Tuning a minibinder for a phosphoglycerate mutase family protein

The target is a phosphoglycerate mutase family protein from Brevibacterium.

Target sequence: MPTLVLARHAHATHDPMPDFDRHLTEEGEAEAALAGRFLSQFALTHLVSSPAKRTTQTGQAVVDALNDAYRGRPDFKQVELQFEPALYDATVQTWLDTINAIPENVPGAYIVGHNPIVWETVERVGGVSLKKFKPSSVAVFQLPSWDVDSFPEPTVRYFGN

Starting binder: GYFLFVLEWINGKPVLSRVYIRRPGSEEIIPVDVEEELDASSSEEAQELAEEAAKEKAAEVLS

Backbone model:
């Protein structure tokens, strides 16, 4: 059963700068590193990010943690962060299309983006309502396939605050 | 206070499985296994109860 991870970027600065260039705070860097260590228990090989600085930093911290944890495995191949520009100004359908496009043989995938759309996507995929999906939040799903029309009521695992 | 937590729905029942706690004025993060089933009637309530339980655990650990 493939593992799907939907993530919101960690805490980013609100300093005066273009939104695309907003970067993680020191707290956000700690959140991203911890999320990466938490996620290293899963076999994630398809990692997709919005191209914004804050989502890139969050996703790269996860990639680094995964590569560190996987290094000892006999068939280890480094994982890399891929970028999908459409995730920066996404809709829920953008996210569902991104999931549907994952190759059938991928054991697990990570997609990091922005609220409110990642929050709404988590609710759509999980069939749940959540009060919040704060920066650094991660939802983990075990799915029958990457076909979004085949999603049952999956178990949701929430990591965040 | 607490920094982050893990909330799982196991057989339809929400369980607060772990809390990550930060000491005031420190970058140290303390992971604490909890494994507490929450008496919630919705996923929204489960998040609220998880937050309350995480705050309580943090107060206990940091005292």
């Amino acid at each position: 059963m493939p593992t799907l991870v939907l993530a919101r970027h960690a805490h980013a600065t609100h300093d005066p700068m273009p939104d695309f260039d907003r970067h993680l705070t020191e707290e956000g860097e700690a959140e991203a590193a911890l999320a990466g260590r938490f996620l290293s228990q899963f076999a994630l090989t398809h990692l997709v990010s919005s191209p914004a600085k804050r989502t890139t930093q969050t996703g790269q911290a996860v990639v680094d943690a995964l590569n560190d944890a996987y290094r000892g495995r006999p068939d280890f191949k480094q994982v890399e962060l891929q970028f999908e520009p459409a995730l920066y100004d996404a809709t829920v359908q953008t996210w569902l299309d991104t999931i549907n496009a994952i190759p059938e043989n991928v054991p697990g995938a990570y997609i990091v983006g922005h609220n409110p759309i990642v929050w709404e996507t988590v609710e759509r995929v999980g069939g749940v309502s959540l009060k919040k999906f704060k920066p650094s939040s991660v939802a983990v799903f075990q799915l029958p396939s990457w076909d979004v029309d085949s999603f049952p009521e999956p178990t949701v695992r929430y990591f965040g605050n | 206070g607490y920094f982050l937590f893990v909330l799982e729905w196991i057989n339809g029942k929400p369980v607060l499985s772990r809390v990550y706690i930060r000491r005031p004025g420190s970058e140290e993060i303390i992971p604490v296994d909890v494994e507490e089933e929450l008496d919630a009637s919705s996923s929204e309530e489960a998040q609220e109860l998880a937050e309350e339980a995480a705050k309580e655990k943090a107060a206990e650990v940091l005292s």

All structures and changes in binding described here come from computation, not from experiment.

Suppose you can afford only mutants that improve on the parent, the best design so far. Does E8I, W9N and R18S qualify?

Prediction: No, binding goes down. In the binder's first strand, Ile8 still touches target Arg157 but cannot form the salt bridge Glu8 made. Asn9 only grazes target Val156, losing tryptophan's packing and backbone hydrogen bond. Either loss could matter, while position 18, in the second strand, makes no lasting contact.

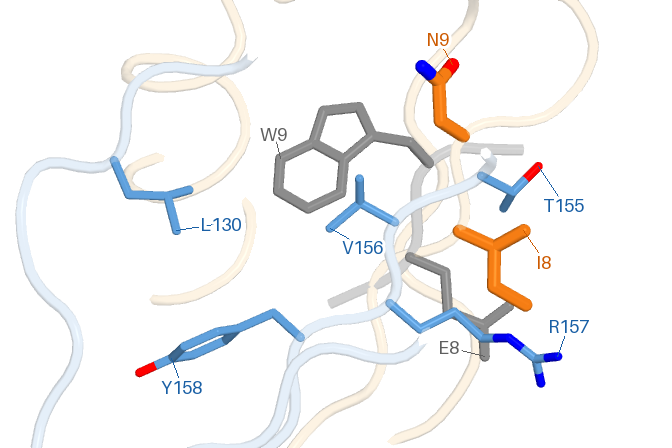
E8I and W9N near target Val156 and Arg157, with old side chains gray, new ones orange and target residues blue. Here and below, any dashes link polar atoms that lie close in one sampled model; a bond that most other predictions lack is treated as absent in the text.

If you tried Y2F, E44R and E51D, what would you anticipate?

Prediction: A decline. In the binder's helix, Arg44 keeps the backbone bond to target Ser129 but shifts toward Lys131, where like charges may repel. Asp51 preserves the salt bridge to target Lys132. In the first strand, Phe2 trades target Asn161 for Glu31, and neighboring Phe3 loses its contacts.

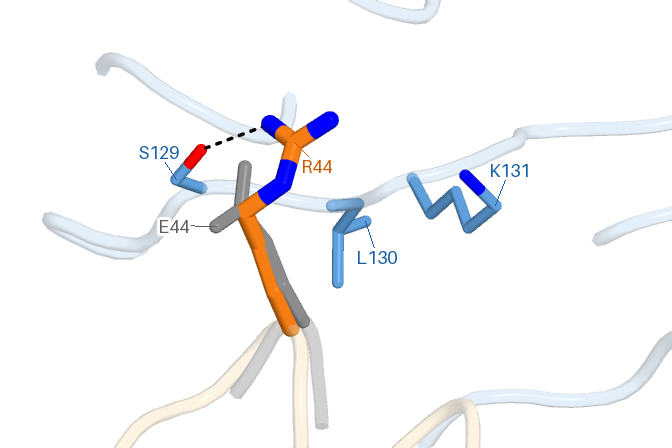
E44R beside target Ser129, Leu130 and Lys131.

Does a mutant with F5Q, V6D and E48Y retain, exceed or fall short of the parent's binding?

Prediction: It falls far short, with no reliable bound structure. Binder Phe5 lay against target Tyr158, Val6 against Phe38 and Phe159, and Glu48 paired with Lys131. Placing a charge against aromatic rings while removing a salt bridge is probably costly.

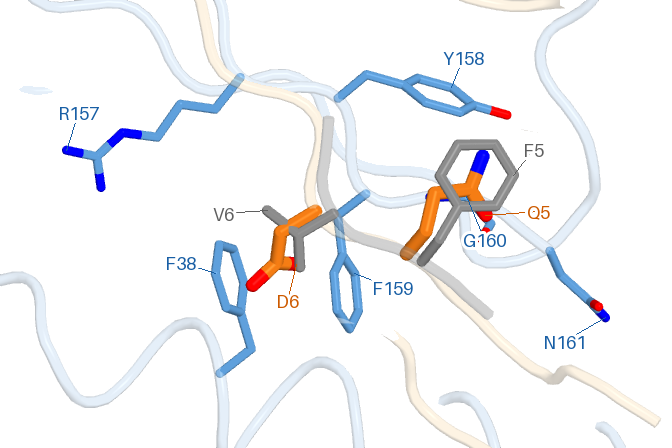
F5Q and V6D with target Phe38, Tyr158 and Phe159.

Would F5Y, L7I and E51I earn a place on a budget reserved for improvements?

Prediction: No, binding drops sharply. Binder Tyr5 loses the backbone hydrogen bond to target Gly160, and Ile7 loses the one to Tyr158, suggesting that the pairing of binder and target strands has loosened. Ile51 reaches target Lys132 but has no charge to offer it.

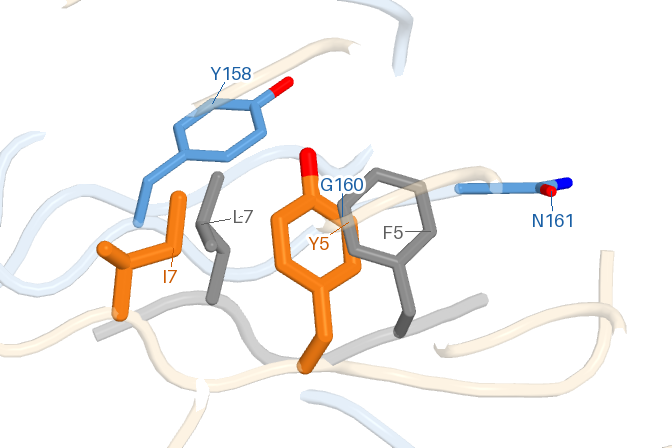
F5Y and L7I near target Tyr158, Gly160 and Asn161.

What would you expect from L4M, F5Y, P31V and E44F?

Prediction: An improvement, making this the new parent. Flexible Met4 keeps leucine's contacts with target Leu34 and Phe159 through Asn161. This time Tyr5 holds the backbone bond to Gly160. Phe44 rests against target Leu130 and Lys131, and Val31, in the binder's third strand, brushes Arg37. These modest shifts do not reveal which substitution helps.

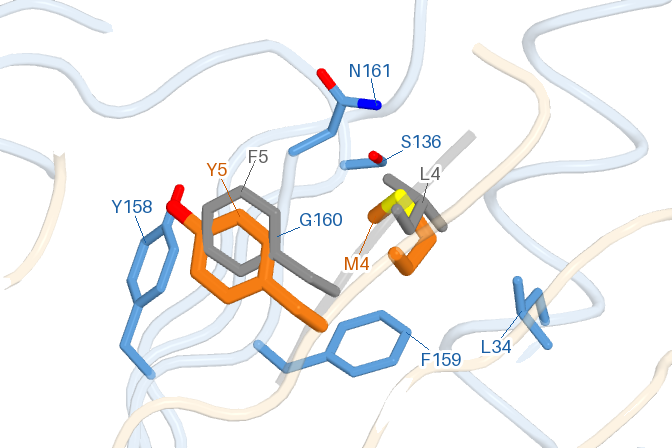
L4M and F5Y with target Leu34 and Tyr158 through Asn161.

How does a mutant with Y5F, R22Q, S43R and E48K compare with this parent?

Prediction: It falls far short. Binder positions 5 and 22 keep their contacts, so the helix is the likelier cause. Arg43 loses serine's hydrogen bond to the backbone of target Ser129, and binder Phe44 loses its own. Lys48 replaces a salt bridge to target Lys131 with a like charge.

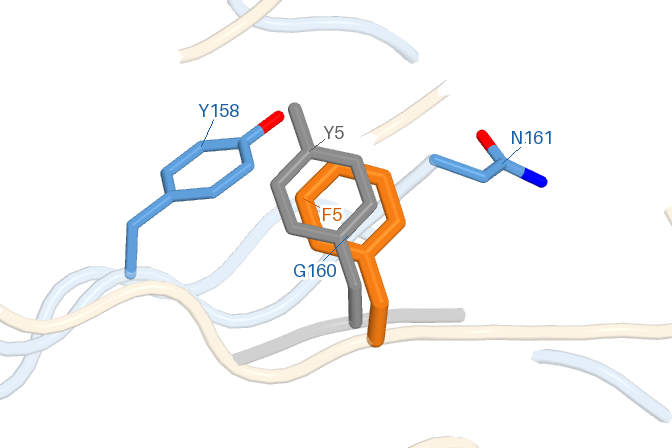
Y5F beside target Tyr158, Gly160 and Asn161.

If only gains are worth paying for, should you order V6A, F44W and Q47I?

Prediction: No, binding is much weaker and no dependable complex emerges. Alanine offers target Phe38 less surface than binder Val6 did, and tryptophan adds bulk near Leu130. In the helix, Gln47 had hydrogen bonded to the backbone of target Lys131 and Lys132, which an isoleucine side chain cannot do.

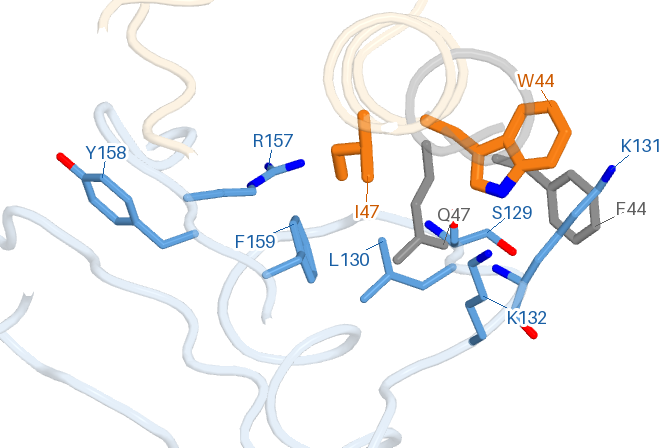
F44W and Q47I near target Ser129 through Lys132.

What outcome would you anticipate for G1E, Y20E and F44Q?

Prediction: A steep decline. In the binder's second strand, Tyr20 covered target Leu34, Phe38 and Phe159. Glu20 abandons that hydrophobic patch for a salt bridge with Arg157, apparently a poor trade. At the binder's tip, Glu1 loses glycine's backbone bond to target Glu27, while Gln44 adds a hydrogen bond to Ser129.

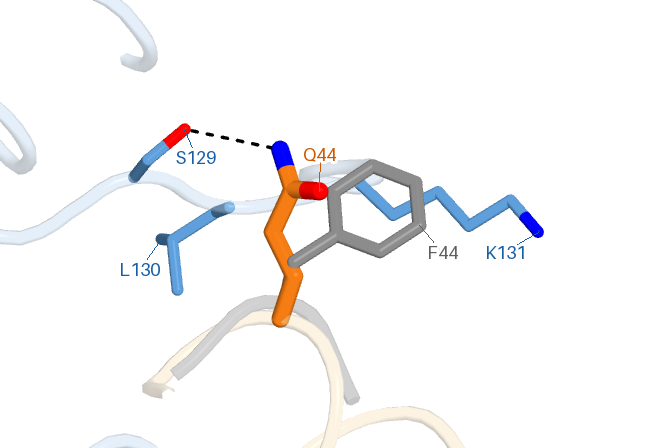
F44Q beside target Ser129, Leu130 and Lys131.

Does G1F, Y20L, Q47L and E51A match, beat or trail the parent?

Prediction: It trails badly, and its placement on the target is uncertain. Phenylalanine adds bulk at the binder's tip, and Leu20 is smaller than the ring it replaces. Leu47 and Ala51 remove polar groups that held the target loop around Lys132. Any of these could contribute.

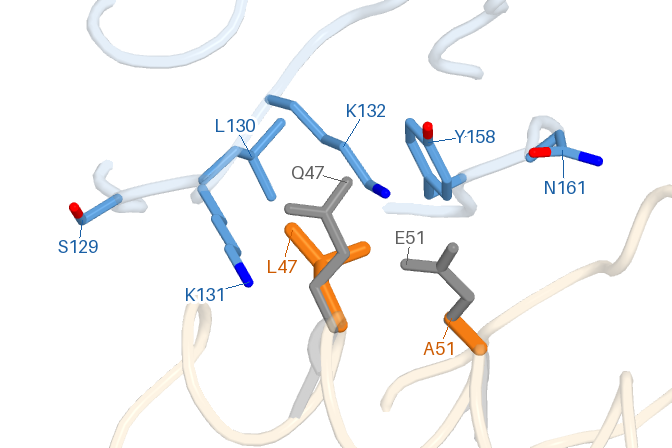
Q47L and E51A, laid onto the parent's pose, near target Lys131 and Lys132.

Does Y5F, R22M and E27P deserve a share of the budget?

Prediction: Yes, binding goes up, and this becomes the parent. In the second strand, Arg22 only skimmed target Ala30, whereas Met22 settles against Leu34, plausibly extending the hydrophobic contact. Phe5 keeps tyrosine's contacts. Binder Pro27 has no steady target partner, though it might stiffen its loop.

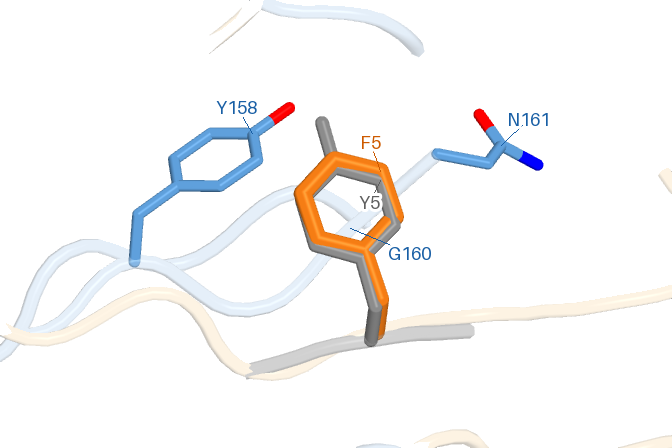
Y5F with target Tyr158, Gly160 and Asn161.

What would F5L, L7I, F44H and E48R do to binding?

Prediction: Lower it greatly. Binder Leu5 and Ile7 both keep their backbone bonds, but Leu5 loses the ring's packing against target Gly160 and Asn161. His44 gives up Leu130, and Arg48 forfeits the salt bridge to target Lys131. Strand pairing alone seems insufficient.

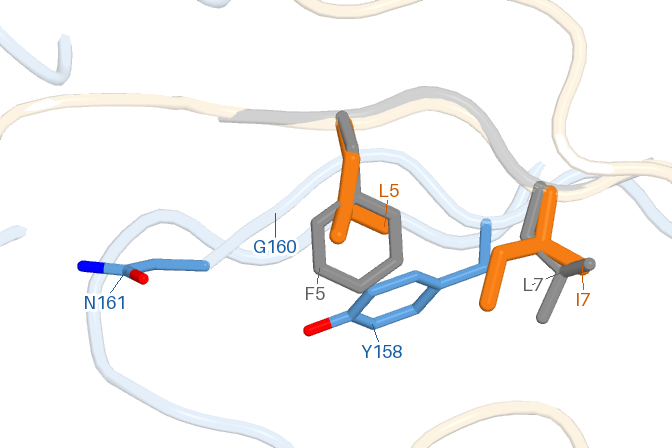
F5L and L7I near target Tyr158, Gly160 and Asn161.

Where does L7G, Y20V and E48A stand relative to the parent?

Prediction: Far below it. Every side chain shrinks. Binder Gly7 keeps the backbone bond to target Tyr158 but has no side chain to lay against it, Val20 scarcely reaches Leu34 and Phe159, and Ala48 cannot pair with Lys131.

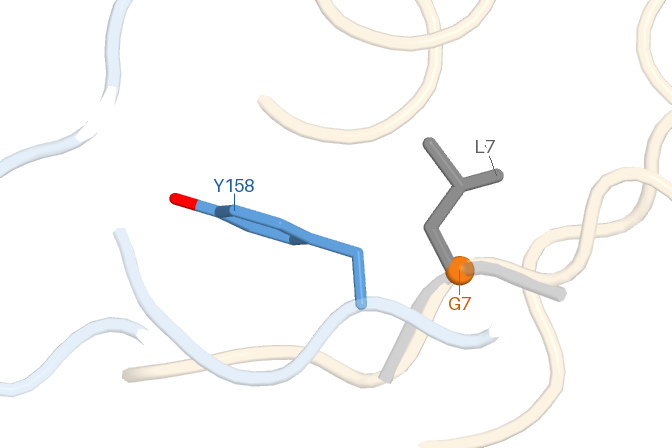
L7G beside target Tyr158.

Is G1L, V6G and M22Q worth ordering as an improvement?

Prediction: No, binding falls steeply, leaving no trustworthy docked structure. Leucine enlarges the binder's tip, glycine removes Val6's contact with target Phe38, and glutamine puts a polar group where Met22 met Leu34. Glycine also favors strands poorly, so the binder's fold may suffer.

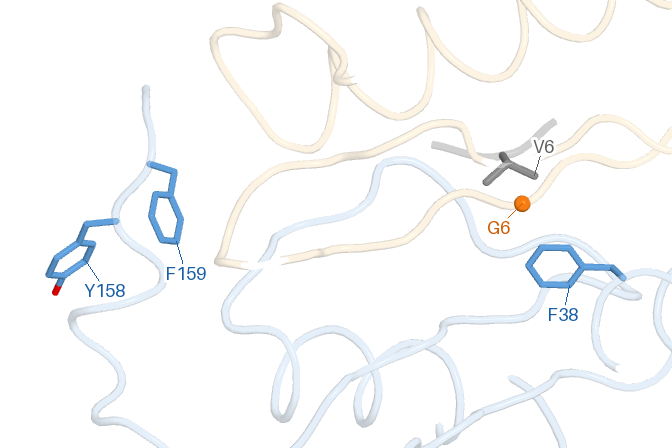
V6G with target Phe38, Tyr158 and Phe159.

If you made F5Y, L7Q and Q47D, what would follow?

Prediction: A large decline. Binder Tyr5 and Gln7 lose their backbone bonds to target Gly160 and Tyr158. The shorter Asp47 loses glutamine's hydrogen bonds and hardly reaches Lys131 and Lys132. Because Tyr5 worked in an earlier parent, the other substitutions are stronger suspects.

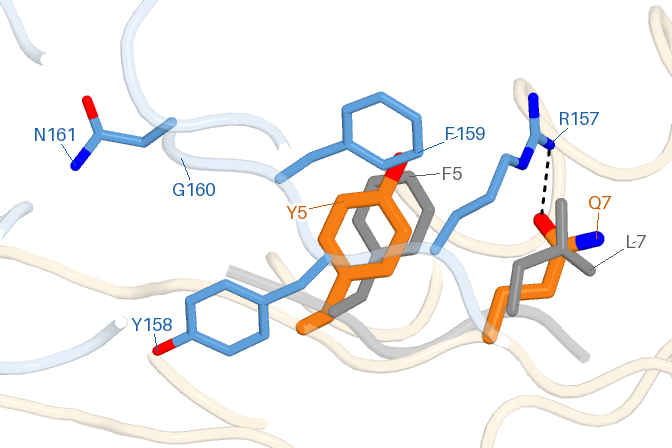
F5Y and L7Q near target Arg157 through Asn161.

Does P24K, F44E and E48D retain, exceed or fall short of the parent's binding?

Prediction: It far exceeds it and becomes the parent. Binder Asp48 forms salt bridges with both target Lys131 and Lys132, where glutamate paired only with Lys131. Glu44, the starting residue restored, hydrogen bonds to Ser129, though the backbone bond there is lost. Lys24, in a binder loop, makes no stable contact. Acidic side chains probably suit this lysine-rich stretch, but no substitution was tested alone.

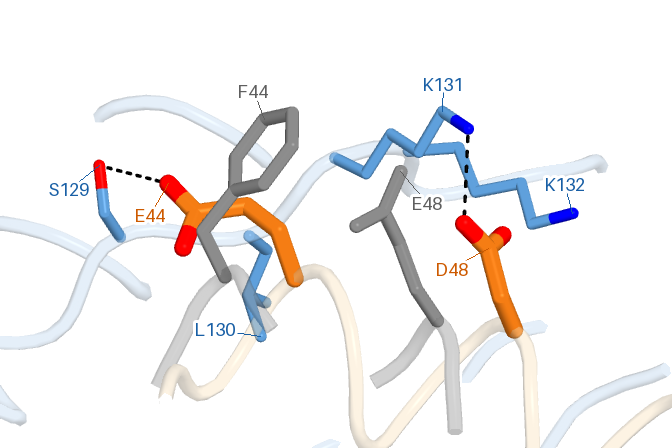
F44E and E48D with target Ser129 through Lys132.

Would L7S, I29M and E44A make the cut on that same budget?

Prediction: No, binding drops heavily and no convincing complex forms. Serine removes the hydrophobic side chain facing target Tyr158, and alanine removes Glu44's hydrogen bond to Ser129. Methionine reshapes binder loop position 29, which touched target Leu34 and Arg37. The loss cannot be assigned to one of them.

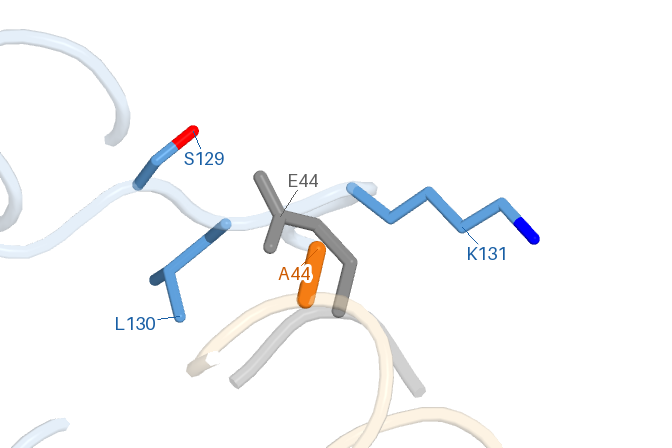
E44A near target Ser129, Leu130 and Lys131.

The best design overall is the P24K, F44E and E48D mutant, predicted to bind far better than the start. Its net substitutions are L4M, R22M, P24K, E27P, P31V and E48D.

Final binder: GYFMFVLEWINGKPVLSRVYIMRKGSPEIIVVDVEEELDASSSEEAQDLAEEAAKEKAAEVLS

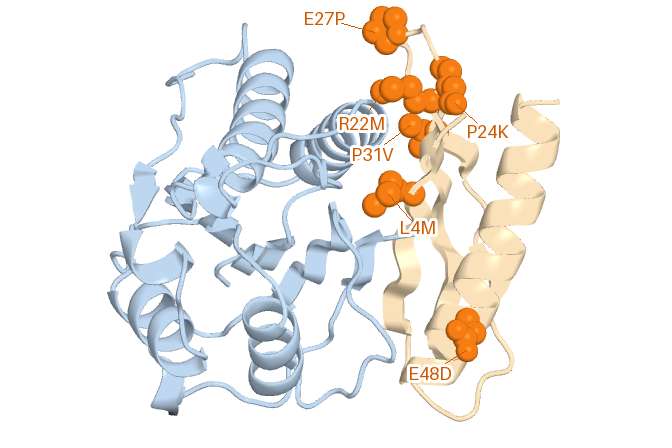
The whole final complex, with the target pale blue, the binder pale orange and side chains that differ from the start as orange spheres.

The predictions favor a binder whose first strand pairs with the target's strand at Tyr158 and Gly160, with methionine or leucine at 4, phenylalanine or tyrosine at 5, valine at 6 and leucine at 7. Glu8 and Trp9 continue that edge against target Arg157 and Val156. Binder Tyr20 and Met22 help cover the hydrophobic patch formed by target Leu34, Phe38 and Phe159.

Along the target loop from Ser129 to Lys134, they favor a polar, acidic helix: Ser43 and Gln47 for hydrogen bonds to the backbone, and Asp48 and Glu51 for the lysines. Position 44 accepts phenylalanine, though the best design has glutamate. Since substitutions always came in groups, the warnings are inferences: avoid small or polar residues at 6, 7 and 20, replacing Gln47, and positive charges facing the target's lysines.